The DUF2911 domain-containing protein from a Chitinophagaceae bacterium poses a problem of mixed chemistry. Its greasy and aromatic side chains favor being covered, while its charged groups and exposed backbone need polar partners if they are to give up water. Here a 67-residue helical minibinder has to accommodate both.

Target sequence: MKKLLLFAAILFFCTDSFAQGGKRKSPHDTLTYANGVITYGRPYKHDRDIFGVLVKYGQVWRVGADEATTISFVKDASFGGQDIPAGTYTLFALVNPEEWTVILNTQLGQWGSFAYEKNKDKDIAHIKVKVQENEDVVEQLTISYDEDEQALIIEWDKVKVTVPLSFQTED

Starting binder: DVDVEEFKRRVKNSPYPKIYVKILIKEIKDAEEDAAGRSPEEREKYVEKRSVKMMKMILEEIEISEN

Backbone model:
Amino acid sequence: MKKLLLFAAILFFCTDSFAQGGKRKSPHDTLTYANGVITYGRPYKHDRDIFGVLVKYGQVWRVGADEATTISFVKDASFGGQDIPAGTYTLFALVNPEEWTVILNTQLGQWGSFAYEKNKDKDIAHIKVKVQENEDVVEQLTISYDEDEQALIIEWDKVKVTVPLSFQTED
Amino acid sequence: DVDVEEFKRRVKNSPYPKIYVKILIKEIKDAEEDAAGRSPEEREKYVEKRSVKMMKMILEEIEISEN
Repeated sequence: MKKLLLFAAILFFCTDSFAQGGKRKSPHDTLTYANGVITYGRPYKHDRDIFGVLVKYGQVWRVGADEATTISFVKDASFGGQDIPAGTYTLFALVNPEEWTVILNTQLGQWGSFAYEKNKDKDIAHIKVKVQENEDVVEQLTISYDEDEQALIIEWDKVKVTVPLSFQTED
Repeated sequence: DVDVEEFKRRVKNSPYPKIYVKILIKEIKDAEEDAAGRSPEEREKYVEKRSVKMMKMILEEIEISEN
């Protein structure tokens, strides 16, 4: 009976207008680099403790906010030393204090990491990277590609991780 | 453990109320399917437990996306 009441309350909530939903708090950005595109949510730190509190250790994180992060390769890539075919992938990370496992998954359209466990068999890469500590806080989650280092860089708060990412050179 | 009225308020004021409601409804349906072979009382408790856990996860997700 309480279950039915919970369902009824949620269904009633669904039949109300959602035109009045709040505004997006975290921007959702597109980063275009020479060999592809990255889309991700870019939350701010503010007065919050991030890693170990907001982003829990030992749990898979979408490396962003809202929609899960995606990364596209316009041609075959070497990602953390693994050959990855051209295409678009969902990017997750298993976050720990000294090491992340950066994950590529072929299931697109994921929200947060809610469906990750059901799609875990679609993982195509697990790249372990050491956590590097920045001197200064990076206020907003930032993903970038460093052409000189040929690496994907993920930074937020005082955490930085680097994933080697290179592409075949065309003549 | 979760205040349902506060949950409804947070989801309604989020930028993605329909998405979060769909996520919760799917979890409830999956929980009912997983518990189908149990007694009515055990099914109700199991589904409630999974539903509350998912509501907590949704609240955490909303918090990450907030500034």

All structures and binding outcomes below are computed, not measured. Each round mutates the incumbent, the best design so far. The first incumbent is the starting binder, which has no reliably predicted pose.

## Round 1: E63Y

E63Y replaces an acid in the binder's third helix, whose contacts are still undefined. Carrying E63Y, the binder probably binds no differently from the incumbent. The tyrosine finds no consistent partner, and the mutation is dropped.

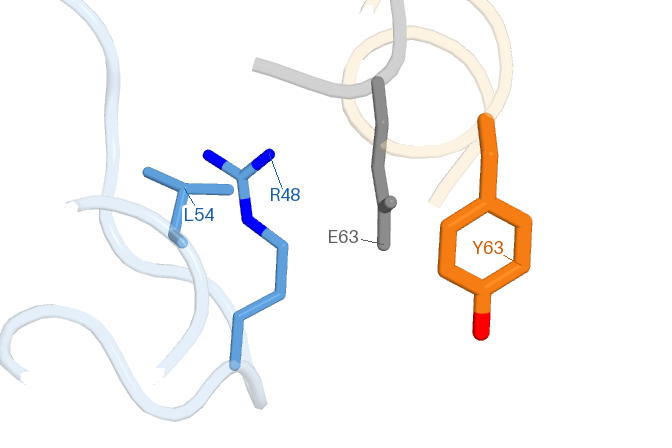
E63Y near target R48 and L54, with the old side chain gray, the new one orange and target residues blue. Dashes in these pictures mark polar contacts in a single prediction; the text follows the consensus of the predictions, so the two can differ.

## Round 2: N67Q

N67Q lengthens the binder's last side chain, which likewise has no known contacts. Think of it as neutral for predicted binding. The pose remains uncertain, so the starting design stays.

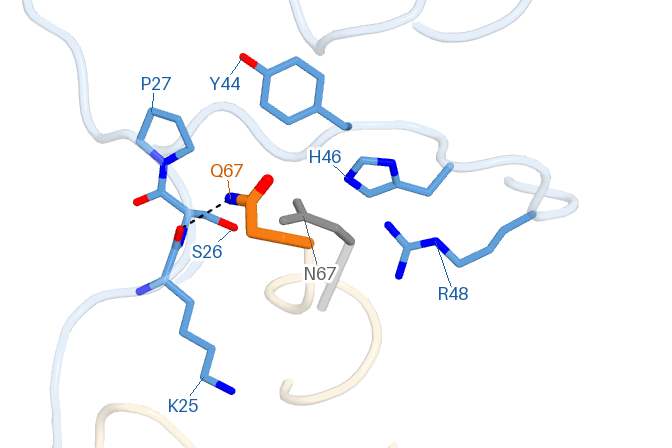
N67Q near target K25, H46 and R48.

## Round 3: M54F

M54F exchanges a flexible third-helix methionine, also without defined contacts, for an aromatic ring. For this variant, we'd expect stronger binding than the incumbent's. The new phenylalanine rests against target F114, and pairing the rings plausibly gives the helix an anchor. M54F is kept.

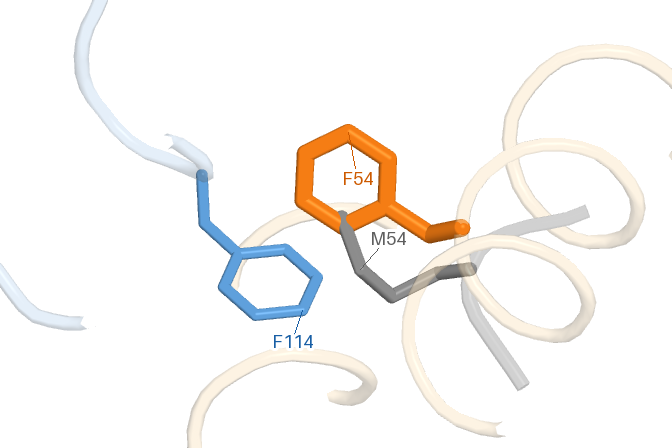
M54F beside target F114.

## Round 4: P15S

P15S alters a binder loop where proline lies against target K23 and K25. The variant will presumably bind much more strongly than the incumbent.

Serine hydrogen-bonds to the backbone of target K23. Elsewhere, binder E27 and E63 gain salt bridges to target K118 and R48, and binder I64 gains a backbone hydrogen bond to R48, though binder N67 loses some contacts. Unlike proline, serine can donate hydrogen bonds and lets the loop flex, which may help the whole binder settle. P15S is kept.

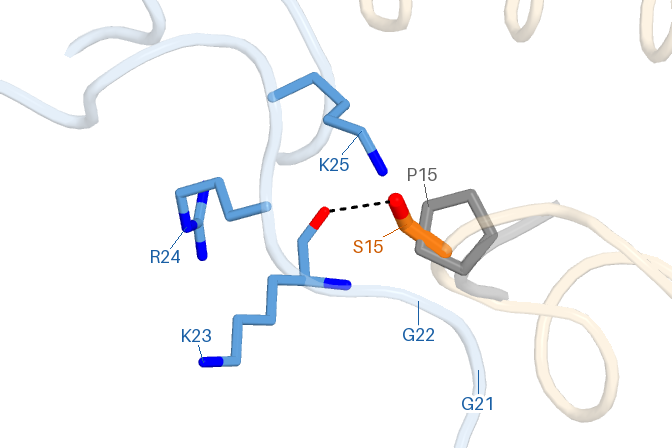
P15S beside target K23, R24 and K25.

## Round 5: K8Q

K8Q removes a charge from the first helix, where lysine leans on target F7 and L11. In the modelling, it neither helps nor hurts binding. Glutamine only grazes those residues, and the backbone hydrogen bond from binder S14 to target G22 disappears, so neither contact seems essential. The incumbent stays.

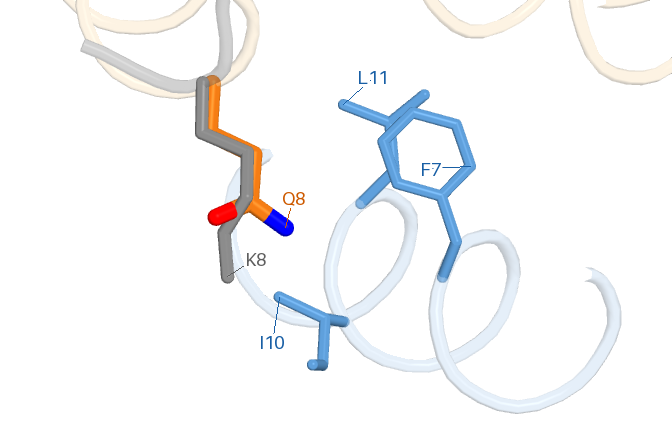
K8Q near target F7, I10 and L11.

## Round 6: K8R, K18R, I28M, S65P

Before these mutations, binder K8 contacts target F7 and L11, binder K18 and I28 skim target T15 and A8, and binder S65 makes backbone hydrogen bonds with target S26. Carrying all four, the binder probably binds far more weakly than the incumbent.

The pose shifts. Binder R8, R18 and M28 meet target F13, F18 and F7, respectively, while P65 has no steady partner. Proline lacks a backbone NH and disrupts helices, making it a suspect, but no mutation is isolated. The set is rejected.

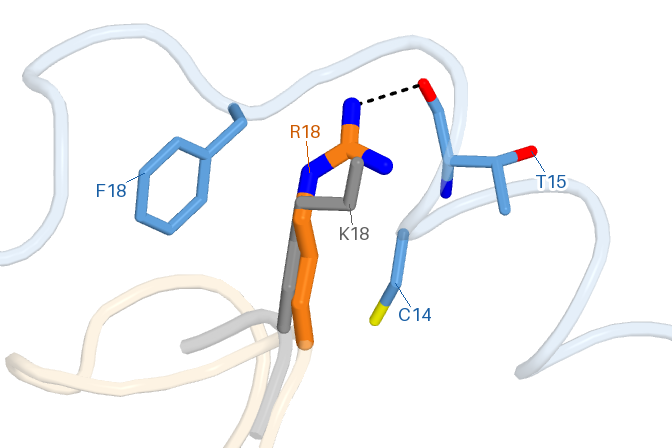
K18R near target C14, T15 and F18.

## Round 7: V21A, F54M, E60Q, E66D

Here binder V21 touches target L11 and F12, F54 touches target F114, E60 forms a salt bridge with target K56, and E66 lies against target K25. Think of this set as a predicted downgrade to binding.

Alanine loses the valine's contacts, and glutamine trades the salt bridge for hydrogen bonds to target L54 and Q59. Methionine and aspartate retain their predecessors' partners. Giving up the ring favored in round 3 may contribute, as may the lost charge pair. None is kept.

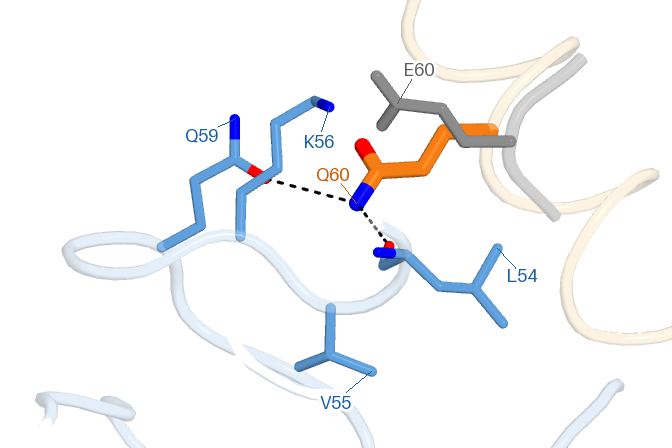
E60Q near target L54, K56 and Q59.

## Round 8: F7R

F7R puts a charge in the first helix, where the binder's phenylalanine nestles against the target's own F7 and L11. We'd expect far weaker binding than the incumbent's. No dependable pose remains, probably because arginine is poorly suited to burial against such greasy residues. The phenylalanine stays.

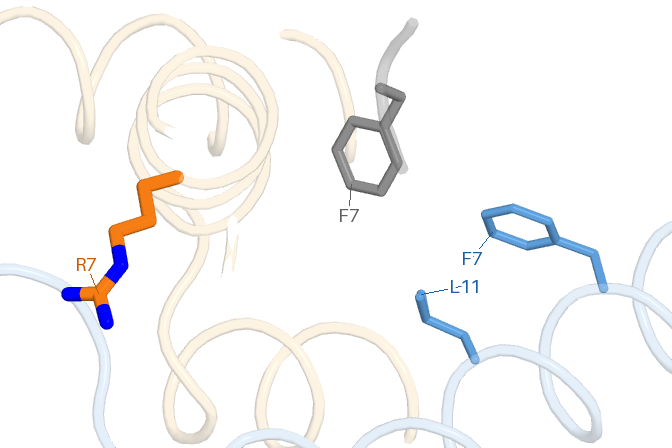
F7R near target F7 and L11, with the variant overlaid on the incumbent's pose.

## Round 9: N67D

N67D makes the binder's final side chain acidic, where asparagine makes a backbone hydrogen bond to target H46. The variant will presumably bind far more weakly than the incumbent.

Aspartate still touches H46 but loses the hydrogen bond, and distant binder F7 and K8 release target F7. Extra negative charge on an already acidic tail may be unfavorable, though the local contacts do not fully explain so large a drop. N67D is discarded.

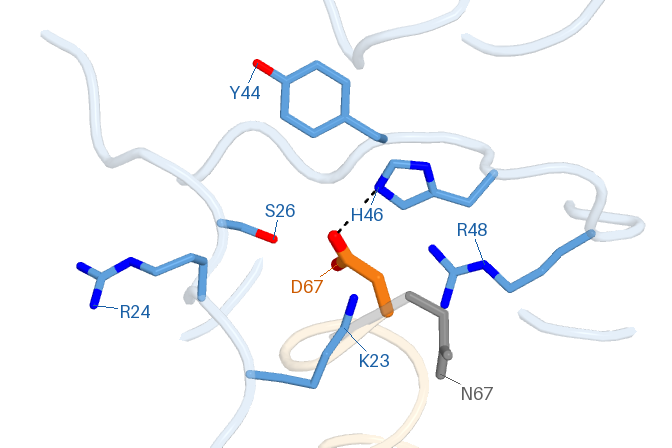
N67D near target R24, H46 and R48.

## Round 10: I58G

I58G removes a third-helix side chain that presses on target F114. In the modelling, this hurts binding. Glycine hardly reaches the ring, and the first helix loses contacts with target F7. Binder Y20 now touches F114, but apparently cannot make up for the missing bulk and glycine's tendency to loosen helices. Isoleucine stays.

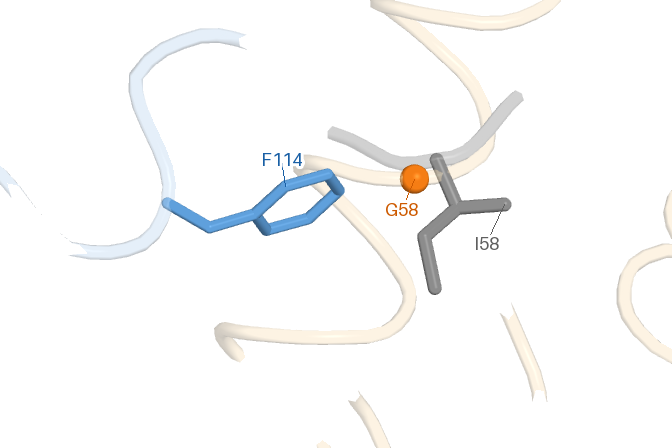
I58G beside target F114.

## Round 11: D30G, E32F, F54V, E61R

Binder D30 pairs with target K118, E32 brushes target L5, and F54 covers target F114. Binder E61 also touches F114, forms a salt bridge with target R62 and hydrogen-bonds to the backbone of target D66. Carrying these four mutations, the binder is probably far weaker than the incumbent.

The pose becomes unreliable. Removing two acids that pair with target bases while shrinking an aromatic contact could explain this, but the effects cannot be separated. The set is rejected.

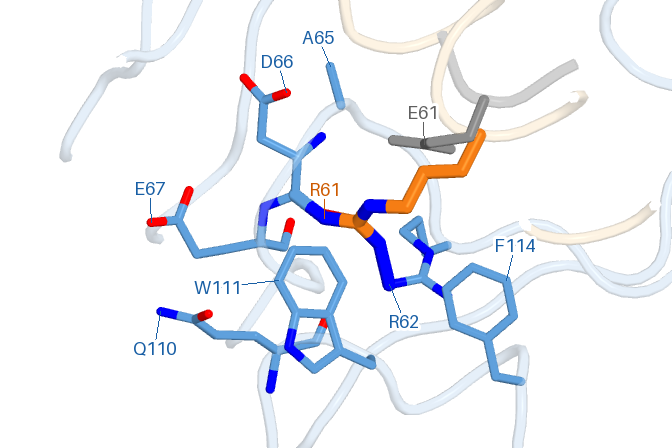
E61R near target R62, D66 and F114.

## Round 12: R38K

R38K swaps one base for another in a binder loop with no lasting target contact. Think of it as neutral for predicted binding. Lysine also stays clear of the target, as expected for a conservative change outside the interface. The incumbent stands.

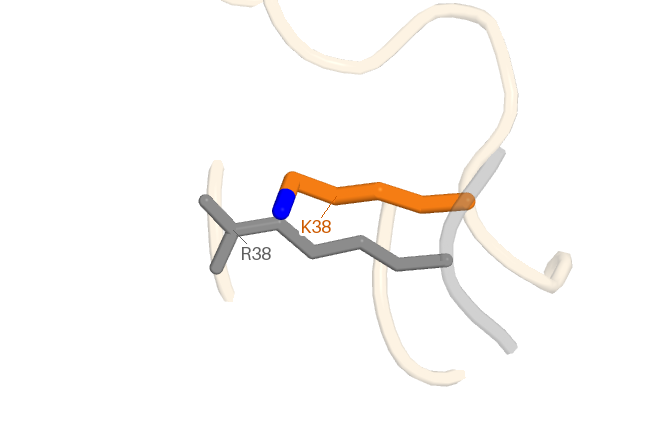
R38K, with no target residue close enough to draw.

## Round 13: Y16F, K18R, V21A, S65A

Binder Y16 rests on target D66 and W111, K18 skims target T15, V21 touches target L11 and F12, and S65 bonds through its backbone to target S26. For this variant, we'd expect stronger binding than the incumbent's.

Binder F16 adds target R24 to its contacts, R18 lies against target F18, and A21 retains target L11. Binder A65 preserves the S26 hydrogen bonds and touches the target's own A65. Contacts between arginines and aromatic rings may help, as may alanine's preference for helices, but no mutation can claim the gain alone. All four are kept, including K18R and V21A, which earlier belonged to rejected sets.

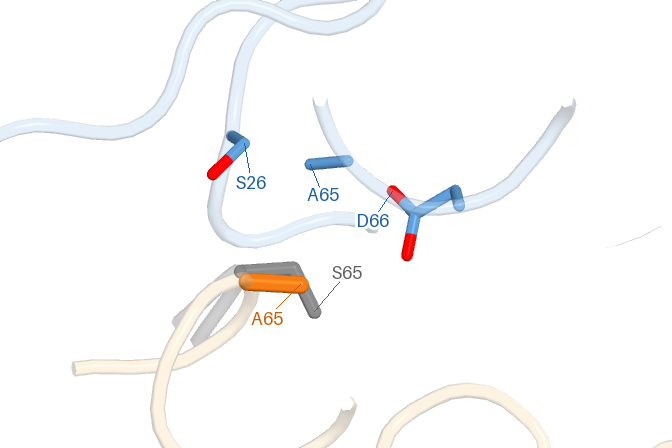
S65A beside target S26, A65 and D66.

## Round 14: I25L

I25L reshapes a second-helix side chain that contacts target F12. The variant will presumably bind on par with the incumbent. Leucine merely brushes target A9, suggesting that the F12 contact is dispensable. I25L is not adopted.

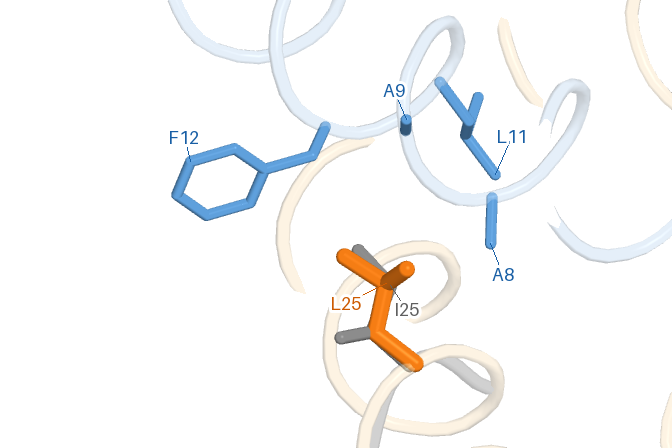
I25L near target A9 and F12.

## Round 15: F16Y, I23V, D30E, R50F

Binder F16 contacts target R24, D66 and W111, and I23 spans target W111 and F114. Binder D30 pairs with target K118, while R50 sits near that same positive charge. In the modelling, these mutations together hurt binding.

Tyrosine hydrogen-bonds to R24, glutamate preserves the salt bridge, and phenylalanine at 50 finds no partner. Both binder V23 and Y20 lose touch with W111. Thinner coverage of that ring is a plausible cause, though unproven. None is kept.

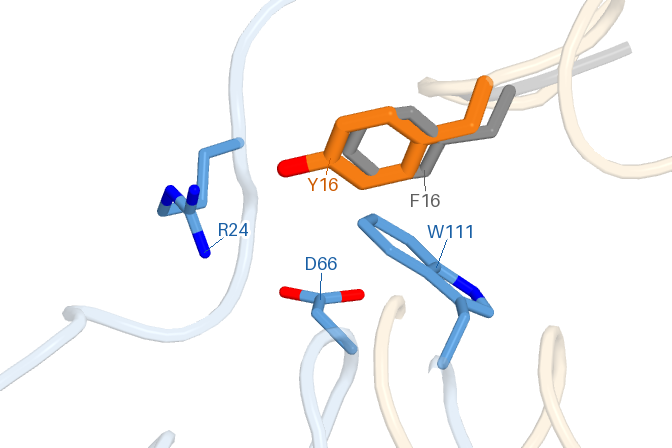
F16Y beside target R24, D66 and W111.

## Round 16: K8I, L24K, E32V, R50Q

Binder K8 and L24 both lie against target F7, E32 grazes target L5, and R50 neighbors target K118. Carrying this set, the binder is probably far weaker than the incumbent.

The pose moves, binder I8 meets target F13, and the other three new residues make no steady contact. Binder S15 also loses its hydrogen bond to target K23. L24K may repeat the problem of round 8 by aiming a charge at a greasy patch, but it is not tested alone. The set is rejected.

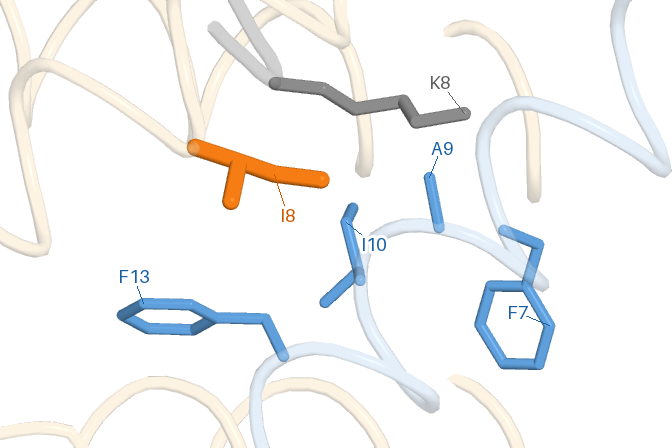
K8I near target F7, I10 and F13.

## Round 17: K12R

K12R changes a first-helix base that leans on target F18. Think of it as neutral for predicted binding. The pose shifts and arginine meets target F12, perhaps exchanging one aromatic contact for an equivalent one. The incumbent stays.

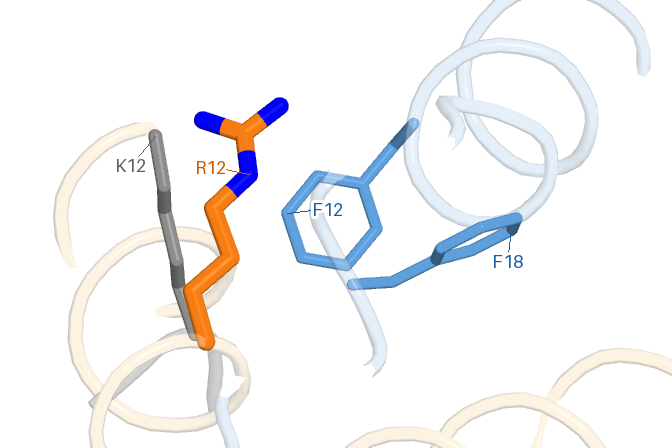
K12R near target F12 and F18.

## What the target wants

The best design comes from round 13 and carries P15S, Y16F, K18R, V21A, M54F and S65A. It has a confidently modelled interface and is predicted to bind far better than the start.

Final binder: DVDVEEFKRRVKNSSFPRIYAKILIKEIKDAEEDAAGRSPEEREKYVEKRSVKFMKMILEEIEIAEN

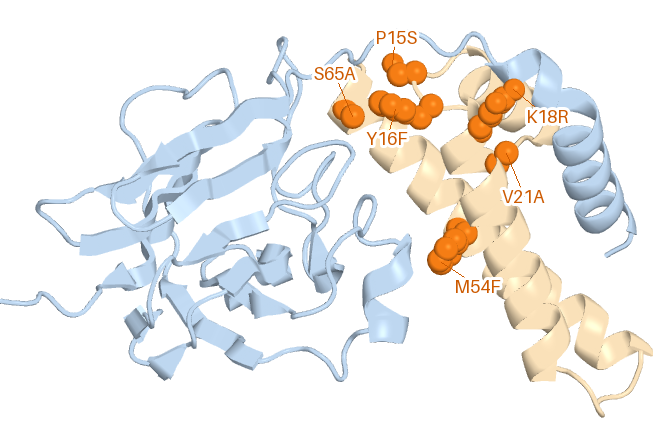
The final complex, with the target pale blue, the binder pale orange and side chains that differ from the start as orange spheres.

The predictions favor substantial hydrophobic side chains on two patches. Binder F54 and I58, joined by I23 and M57, cover target F114, while F16, I19, Y20 and I23 surround target W111. Binder F7, supported by V4 and L24, covers target F7. Single mutations give the clearest support for phenylalanine at 7 and 54 and for isoleucine over glycine at 58.

Around these patches, the models favor serine at binder position 15, bonding to the backbone of target K23, and a tail whose residues 63 to 65 and 67 make backbone hydrogen bonds with target R48, S26 and H46. Binder acids meet target bases: E27 and D30 with K118, E60 with K56, E61 with R62, and E63 with R48, although no round isolates the value of these pairs.

Binder positions 8, 12, 25 and 38 appear to tolerate conservative changes. The predictions argue against arginine at 7, proline at 15, glycine at 58 and aspartate at 67, and more tentatively against lysine at 24, proline at 65 and removing the acids that face the target's positive charges.